The target is a DUF4304 domain-containing protein from Shewanella.

Target sequence: MSLFYSIKIAETNQVMREELNLVVTDYLRQQGFKGSIPTFRRESNGLFQLLNFQFNKYGGSFAVNLSLLEPNDQFSKLPLSKQKILASRRLGSLSRHLKNKQNQDYWFKFVKGIFFPTYSYKKAAQEFITIYSSEAEQTFEYLLGEMST

Starting minibinder sequence: NEGEERDRRVAREVLALVRRALEADPDEESRRHARGALAAGGTGDAHDLRNALIDFLVALLRRVRDGERLPPASQPAAEELVRYQPIPRELIDQ

Modelled complex:
């Protein structure tokens, strides 16, 4: 049995990372975030608001995790797995959870198809801006409310 | 469109191979992933199906890594999936 690497689809994550940097980095910094792809932070209400692009390990898509965590001086020195996340939710899940409660996950797809793929990097970056602008602040407010319960 | 129809046709053929594996491969881990791929095939979400097929293929490839010769029930699924979804070694070794 031959074990070929899925290099073409895994390389799509790198292409998508570059496209996100071109399209969304300045936009997020205008929203008060600091950082670079894949991780941005903003301080609000005495907490860090974290925005993290999570690329699918099999390539072809990314999710965006919005989180709240306590401010700390070691944020840039520690991996995300060592951060104390107080609350977290996927961007795009607010508008979708009302239609499908079993699947509140949301992936921005930049490769379509399984066996004969097509590629849409710019459209995925624009979709991020559209979804972010419509529900990102609402999602952070939702997370803050969860902490008050 | 023609690309989507061709993709669905190959998916149906691959899922038939996955079903043969589910029916005759005694390995519980591989059977679990085969069931997952068949279920994802029913949702119409290509993203979910692609990821489920890769999970199934990785389960089969880990058995080969560990020295197992795959049974005839599963060998055709692995061969067909590898043609379309080559898997990085890192994912197999984790």
């Amino acid at each position: 049995m031959s074990l070929f690497y899925s290099i073409k689809i895994a390389e799509t994550n790198q292409v998508m990372r570059e496209e996100l940097n071109l399209v969304v980095t300045d936009y997020l910094r205008q929203q008060g975030f600091k950082g670079s792809i894949p991780t941005f932070r903003r301080e609000s209400n005495g907490l860090f608001q974290l925005l993290n692009f999570q690329f699918n390990k099999y390539g072809g898509s990314f999710a965006v995790n919005l989180s709240l965590l306590e401010p700390n001086d070691q944020f840039s020195k520690l991996p995300l797995s060592k951060q104390k996340i107080l609350a977290s939710r996927r961007l795009g899940s607010l508008s979708r959870h009302l239609k499908n409660k079993q699947n509140q996950d949301y992936w921005f797809k930049f490769v379509k198809g399984i066996f004969f793929p097509t590629y849409s990097y710019k459209k995925a970056a624009q979709e991020f801006i559209t979804i972010y602008s419509s529900e990102a602040e609402q999602t952070f407010e939702y997370l803050l409310g969860e902490m008050s319960t | 469109n023609e690309g989507e129809e061709r993709d669905r046709r190959v998916a149906r053929e691959v899922l038939a191979l996955v079903r043969r594996a589910l029916e005759a491969d005694p390995d519980e881990e591989s059977r679990r992933h085969a069931r997952g791929a068949l279920a994802a095939g029913g949702t119409g979400d290509a993203h979910d199906l692609r990821n489920a097929l890769i999970d199934f293929l990785v389960a089969l490839l880990r058995r080969v890594r560990d020295g197992e010769r795959l049974p005839p029930a599963s060998q055709p699924a692995a061969e067909e999936l590898v043609r379309y979804q080559p898997i990085p070694r890192e994912l197999i070794d984790q």

All structures and binding outcomes here are computed predictions, not measurements.

## Round 1

Binder I54, in helix 3, rests against target Y58. Is I54L predicted to help or hurt binding?

Result: It helps, and the variant becomes the parent, the design that further swaps build on. L54 still meets target Y58, now joined by binder V58. Binder N51 gains a hydrogen bond to target N56, and binder P88 reaches target I9. Leucine branches farther from the backbone, which may let the helix settle more comfortably.

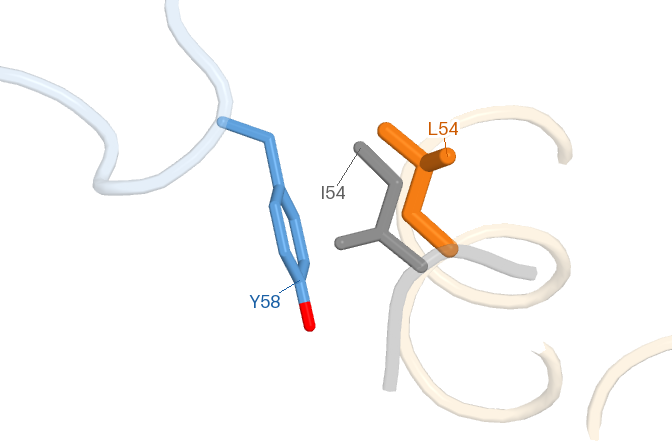
I54L beside target Y58, with the old side chain gray, the new one orange and the target blue. These views use one predicted model apiece and draw its polar contacts as dashes; the text goes by what most predictions agree on, which may be fewer bonds.

## Round 2

Binder A11, in helix 1, grazes target F115, while binder L49, in helix 3, lies against target I114. What does A11K+L49P do to predicted binding?

Result: It greatly impairs it. The binder cannot be placed reliably, so there are no new contacts to interpret. Proline probably disrupts helix 3, though a lysine beside the target's aromatic ring could also contribute.

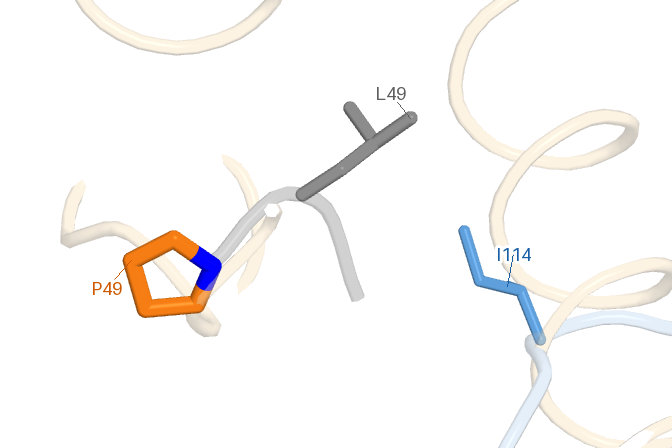
L49P near target I114, with the variant laid onto the parent's pose.

## Round 3

Binder D55, in helix 3, forms a salt bridge with target K57 and both touches and hydrogen-bonds to target Y58. Binder loop residue I92 brushes target L3. Is D55N+I92T expected to bind less well than the parent?

Result: Yes, far less well. N55 keeps the Y58 contacts but loses the salt bridge, and T92 has no lasting contact. The binder shifts, losing links that include its Q85 hydrogen bond to target I114. The missing negative charge is a plausible cause, but neither swap is tested alone.

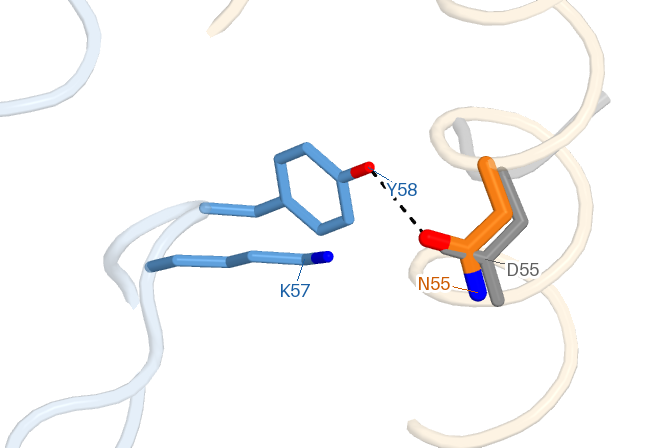
D55N with target K57 and Y58.

## Round 4

Binder G3, in helix 1, has no consistent contact with the target. Is the predicted effect of G3N on affinity positive, negative, or null?

Result: Essentially null, so the parent stays. N3 only skims target F116 and T118, and binder L61 loses target L3. Position 3 seems too peripheral to add much.

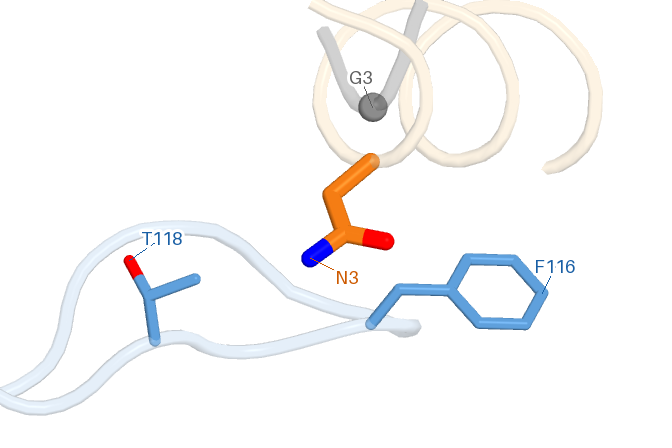
G3N with target F116 and T118.

## Round 5

Binder loop residue Q85 hydrogen-bonds to the backbone of target I114, while binder E90 has no regular target partner. Does Q85M+E90S help or hurt modelled binding?

Result: It helps, and both swaps join I54L in the parent. M85 trades the hydrogen bond for packing against target I114 and F115, while S90 stays unengaged. The binder shifts, bringing its L53, L61 and V64 against target F115, I7 and F4, respectively, while its P88 and L91 release target I9 and K57. Flexible, nonpolar methionine plausibly suits its hydrophobic neighbors, although E90S may share the credit.

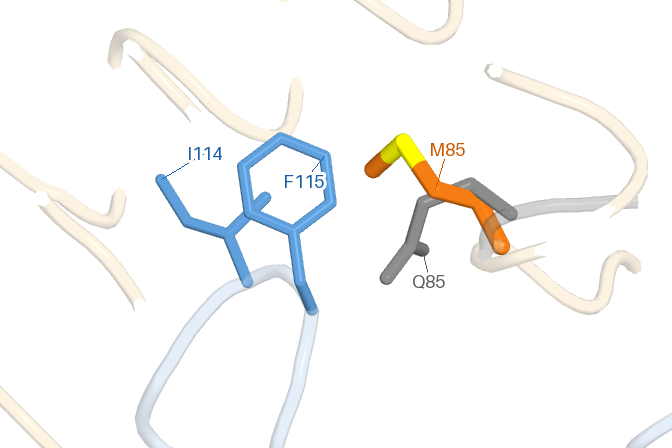
Q85M with target I114 and F115.

## Round 6

Binder D7, in helix 1, touches target G113 and I114 and hydrogen-bonds to the backbone of I114, F115 and F116. Binder M85 sits against target I114 and F115. What does D7I+M85W do to computed binding?

Result: It severely impairs it. Binder I7 touches only target F116. W85 keeps methionine's partners and adds a hydrogen bond to the target's I114 backbone. Suspicion therefore falls on D7I, whose side chain cannot hydrogen-bond, though tryptophan's bulk may also matter.

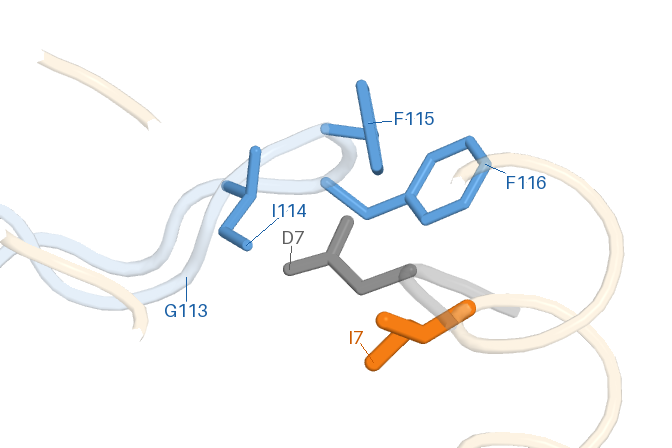
D7I with target G113, I114, F115 and F116.

## Round 7

Binder R50, in helix 3, hydrogen-bonds to the backbone of target Y58 and G59 and leans on target I114. Is R50M predicted to bind less well than the parent?

Result: Yes, much less well. M50 contacts target I9 and I114, but the hydrogen bonds vanish. The binder moves, and its L53, L61 and V64 lose the contacts gained in round 5. Arginine's polar tip appears to provide an anchor that packing cannot replace.

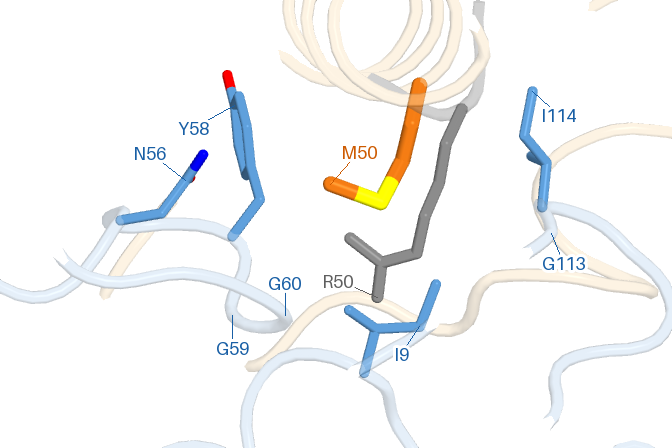
R50M among target residues including I9, Y58, G59 and I114.

## Round 8

Binder V14, in helix 1, presses against target F115. Is the modelled effect of V14A on affinity positive, negative, or null?

Result: Negative. A14 hardly reaches F115, and contacts elsewhere lapse, including the bond from binder N51 to target N56. Alanine is probably too small to cover the ring.

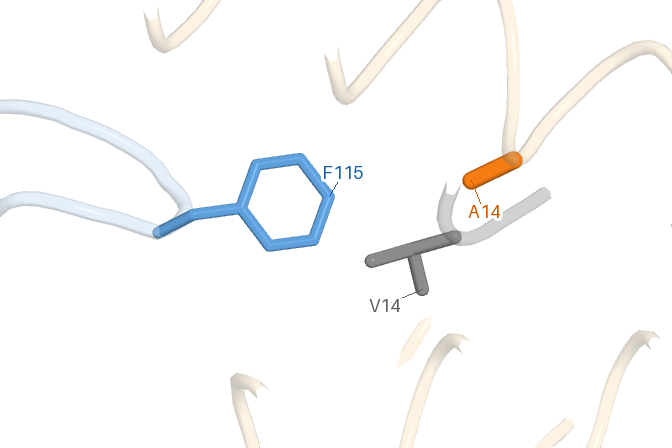
V14A with target F115.

## Round 9

Binder V64, in helix 3, lies against target F4. Does V64A help or hurt predicted binding?

Result: Neither, to any clear degree, and the parent is kept. A64 still meets F4, although binder V82 and I92 lose target L3 and F4, respectively. A methyl group seems sufficient here.

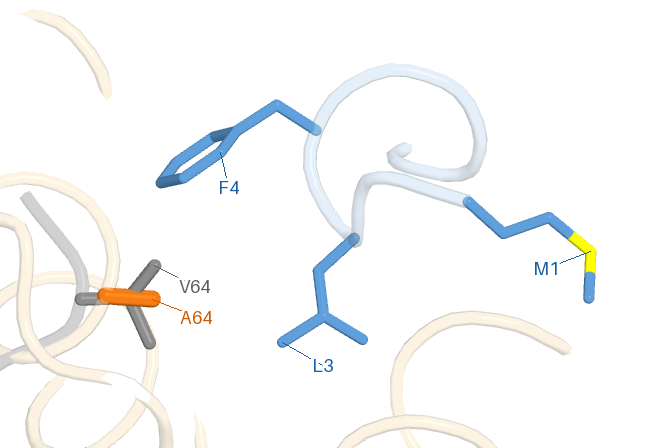
V64A with target M1, L3 and F4.

## Round 10

Binder loop residue L70 makes glancing contact with target L3. What is L70I expected to do to binding?

Result: It leaves binding about unchanged and is not adopted. I70 touches L3 just as lightly, and binder P86 picks up target I9. Exchanging similar side chains at such a marginal contact apparently matters little.

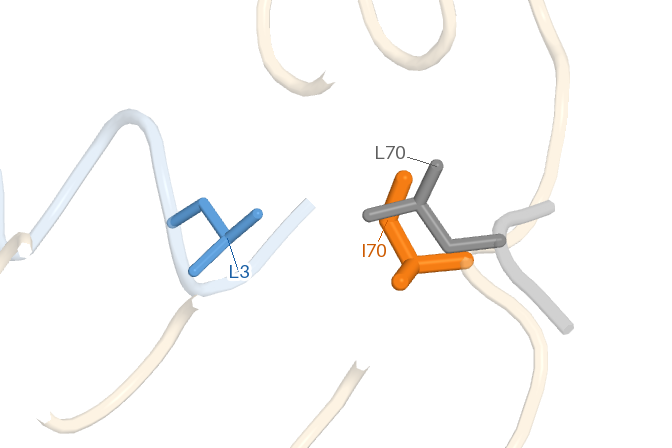
L70I with target L3.

## Round 11

Binder R6, in helix 1, rests on target F116. Is R6V predicted to bind less well than the parent?

Result: Yes, by a wide margin. V6 still contacts F116, so the local contacts do not explain the drop. The binder shifts, gaining a salt bridge from its D45 to target K109 while its N51, L53 and L61 lose target N56, F115 and I7. Arginine's reach or charge may help maintain the parent's orientation.

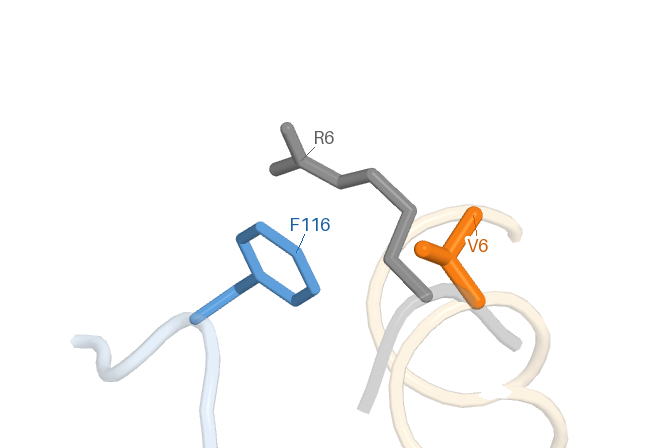
R6V with target F116.

## Round 12

Binder D7 hydrogen-bonds to the target backbone from I114 to F116, and binder L61, in helix 3, nestles among target L3, F4 and I7. Is the computed effect of D7I+L61A on affinity positive, negative, or null?

Result: Strongly negative. Binder I7 meets target F116 without those bonds, A61 only grazes leucine's former partners, and binder M85 loses target F115. Both variants containing D7I fare very poorly, which suggests the aspartate matters, but neither isolates it.

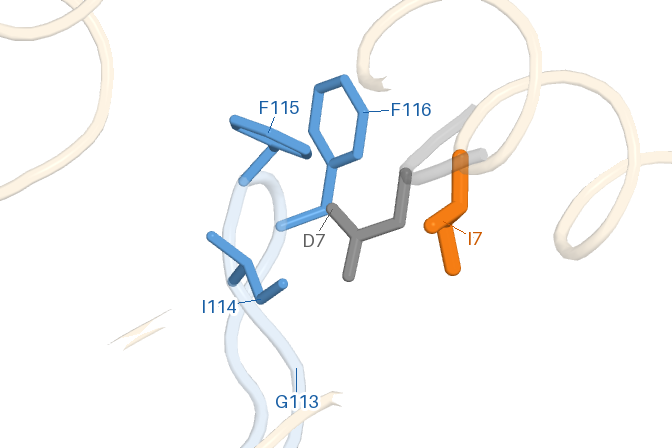
D7I beside the target loop from G113 to F116.

## Round 13

Binder A78, in helix 4, sits against target L3. Is A78I expected to help or hurt binding?

Result: It hurts. I78 finds no stable contact, and the binder shifts, separating its L61 and V64 from target I7 and F4. The larger, branched side chain may not fit where alanine does.

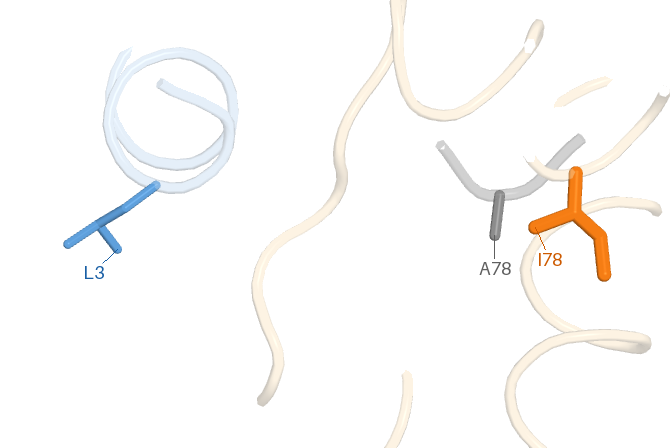
A78I with target L3.

## Round 14

Binder loop residue I87 packs against target I7, and its backbone hydrogen-bonds to the backbone of target K8 and A10. What does I87R do to modelled binding?

Result: It sharply impairs it. R87 holds none of these contacts, and the binder changes position. Arginine could in principle form the same backbone bonds, so isoleucine's nonpolar packing probably keeps the segment aligned for them.

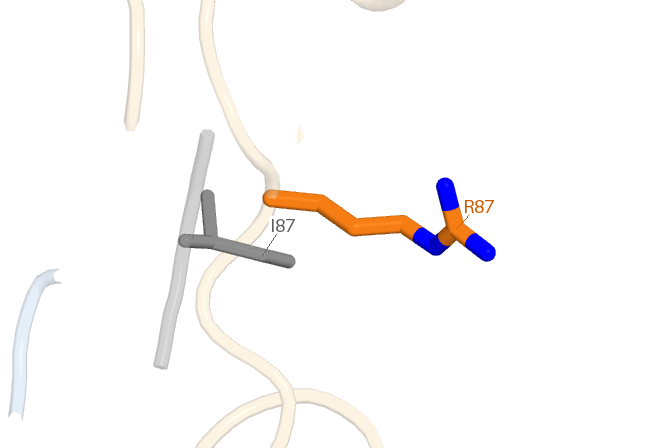
I87R with the parent laid onto the variant's pose and no target residue near enough to draw.

## Round 15

Binder H33, in helix 2, has no persistent target contact, while binder M85 touches target I114 and F115. Is H33L+M85L predicted to bind less well than the parent?

Result: Yes, less well. L33 remains unengaged, L85 keeps only F115, and binder R50 loses its bond to the target's Y58 backbone. Leucine may lack the reach to span both of methionine's partners, though an effect of H33L cannot be excluded.

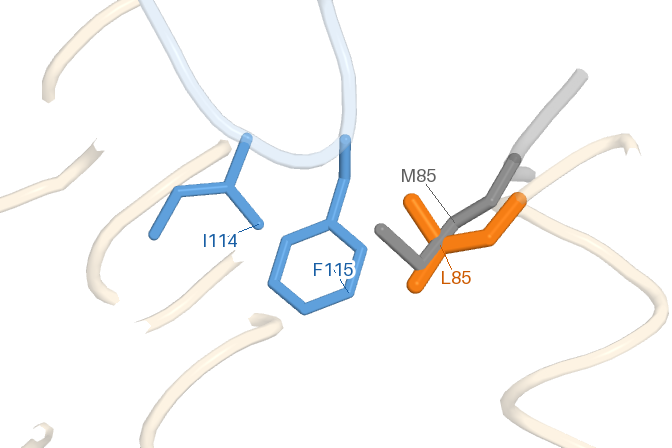
M85L with target I114 and F115.

## Round 16

Binder Q75, in helix 4, lightly touches target L3. Is the expected effect of Q75V on affinity positive, negative, or null?

Result: Negative. V75 loses that touch, the binder shifts, and its N51, L61 and V64 part from target N56, I7 and F4. So faint a contact hardly explains this; valine's weaker preference for helices may contribute.

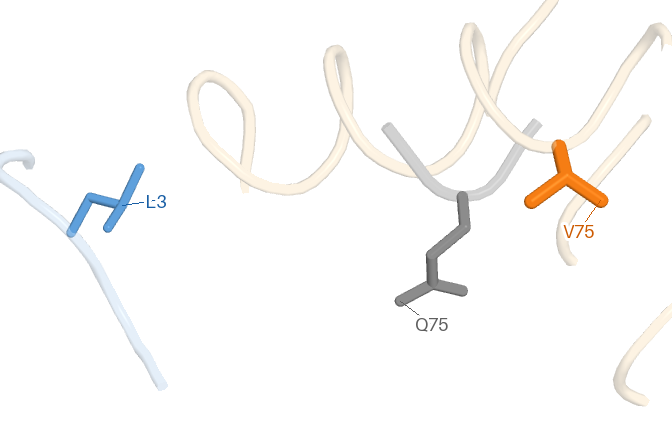
Q75V with target L3.

## What the target wants

The best design is I54L+Q85M+E90S, with a confidently modelled interface and far better predicted binding than the start.

Final sequence: NEGEERDRRVAREVLALVRRALEADPDEESRRHARGALAAGGTGDAHDLRNALLDFLVALLRRVRDGERLPPASQPAAEELVRYMPIPRSLIDQ

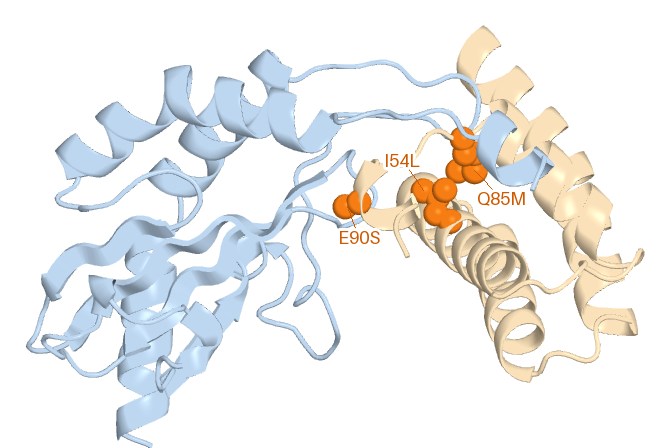
The final complex, with the target pale blue, the binder pale orange and the side chains from I54L+Q85M+E90S as orange spheres.

At the target's G113 to F116 loop, the predictions favor aspartate at binder position 7 for backbone hydrogen bonds, surrounded by packing from binder R6, V14, L49 and M85. The evidence for positions 7, 49 and 85 comes only from paired swaps.

Around target K57 to G59, they favor a hydrogen-bonding arginine at binder position 50, leucine at 54 and probably a negative charge at 55. Along target L3 to A10, they favor isoleucine at binder position 87, a small residue at 78 and probably leucine at 61. Glutamine is preferred to valine at 75, while positions 3, 64 and 70 tolerate the swaps tried.

The predictions argue against replacing the binder's polar anchors with nonpolar residues, trading R6 for valine, shrinking V14, enlarging A78, putting a charge at 87 and, most likely, introducing proline into helix 3.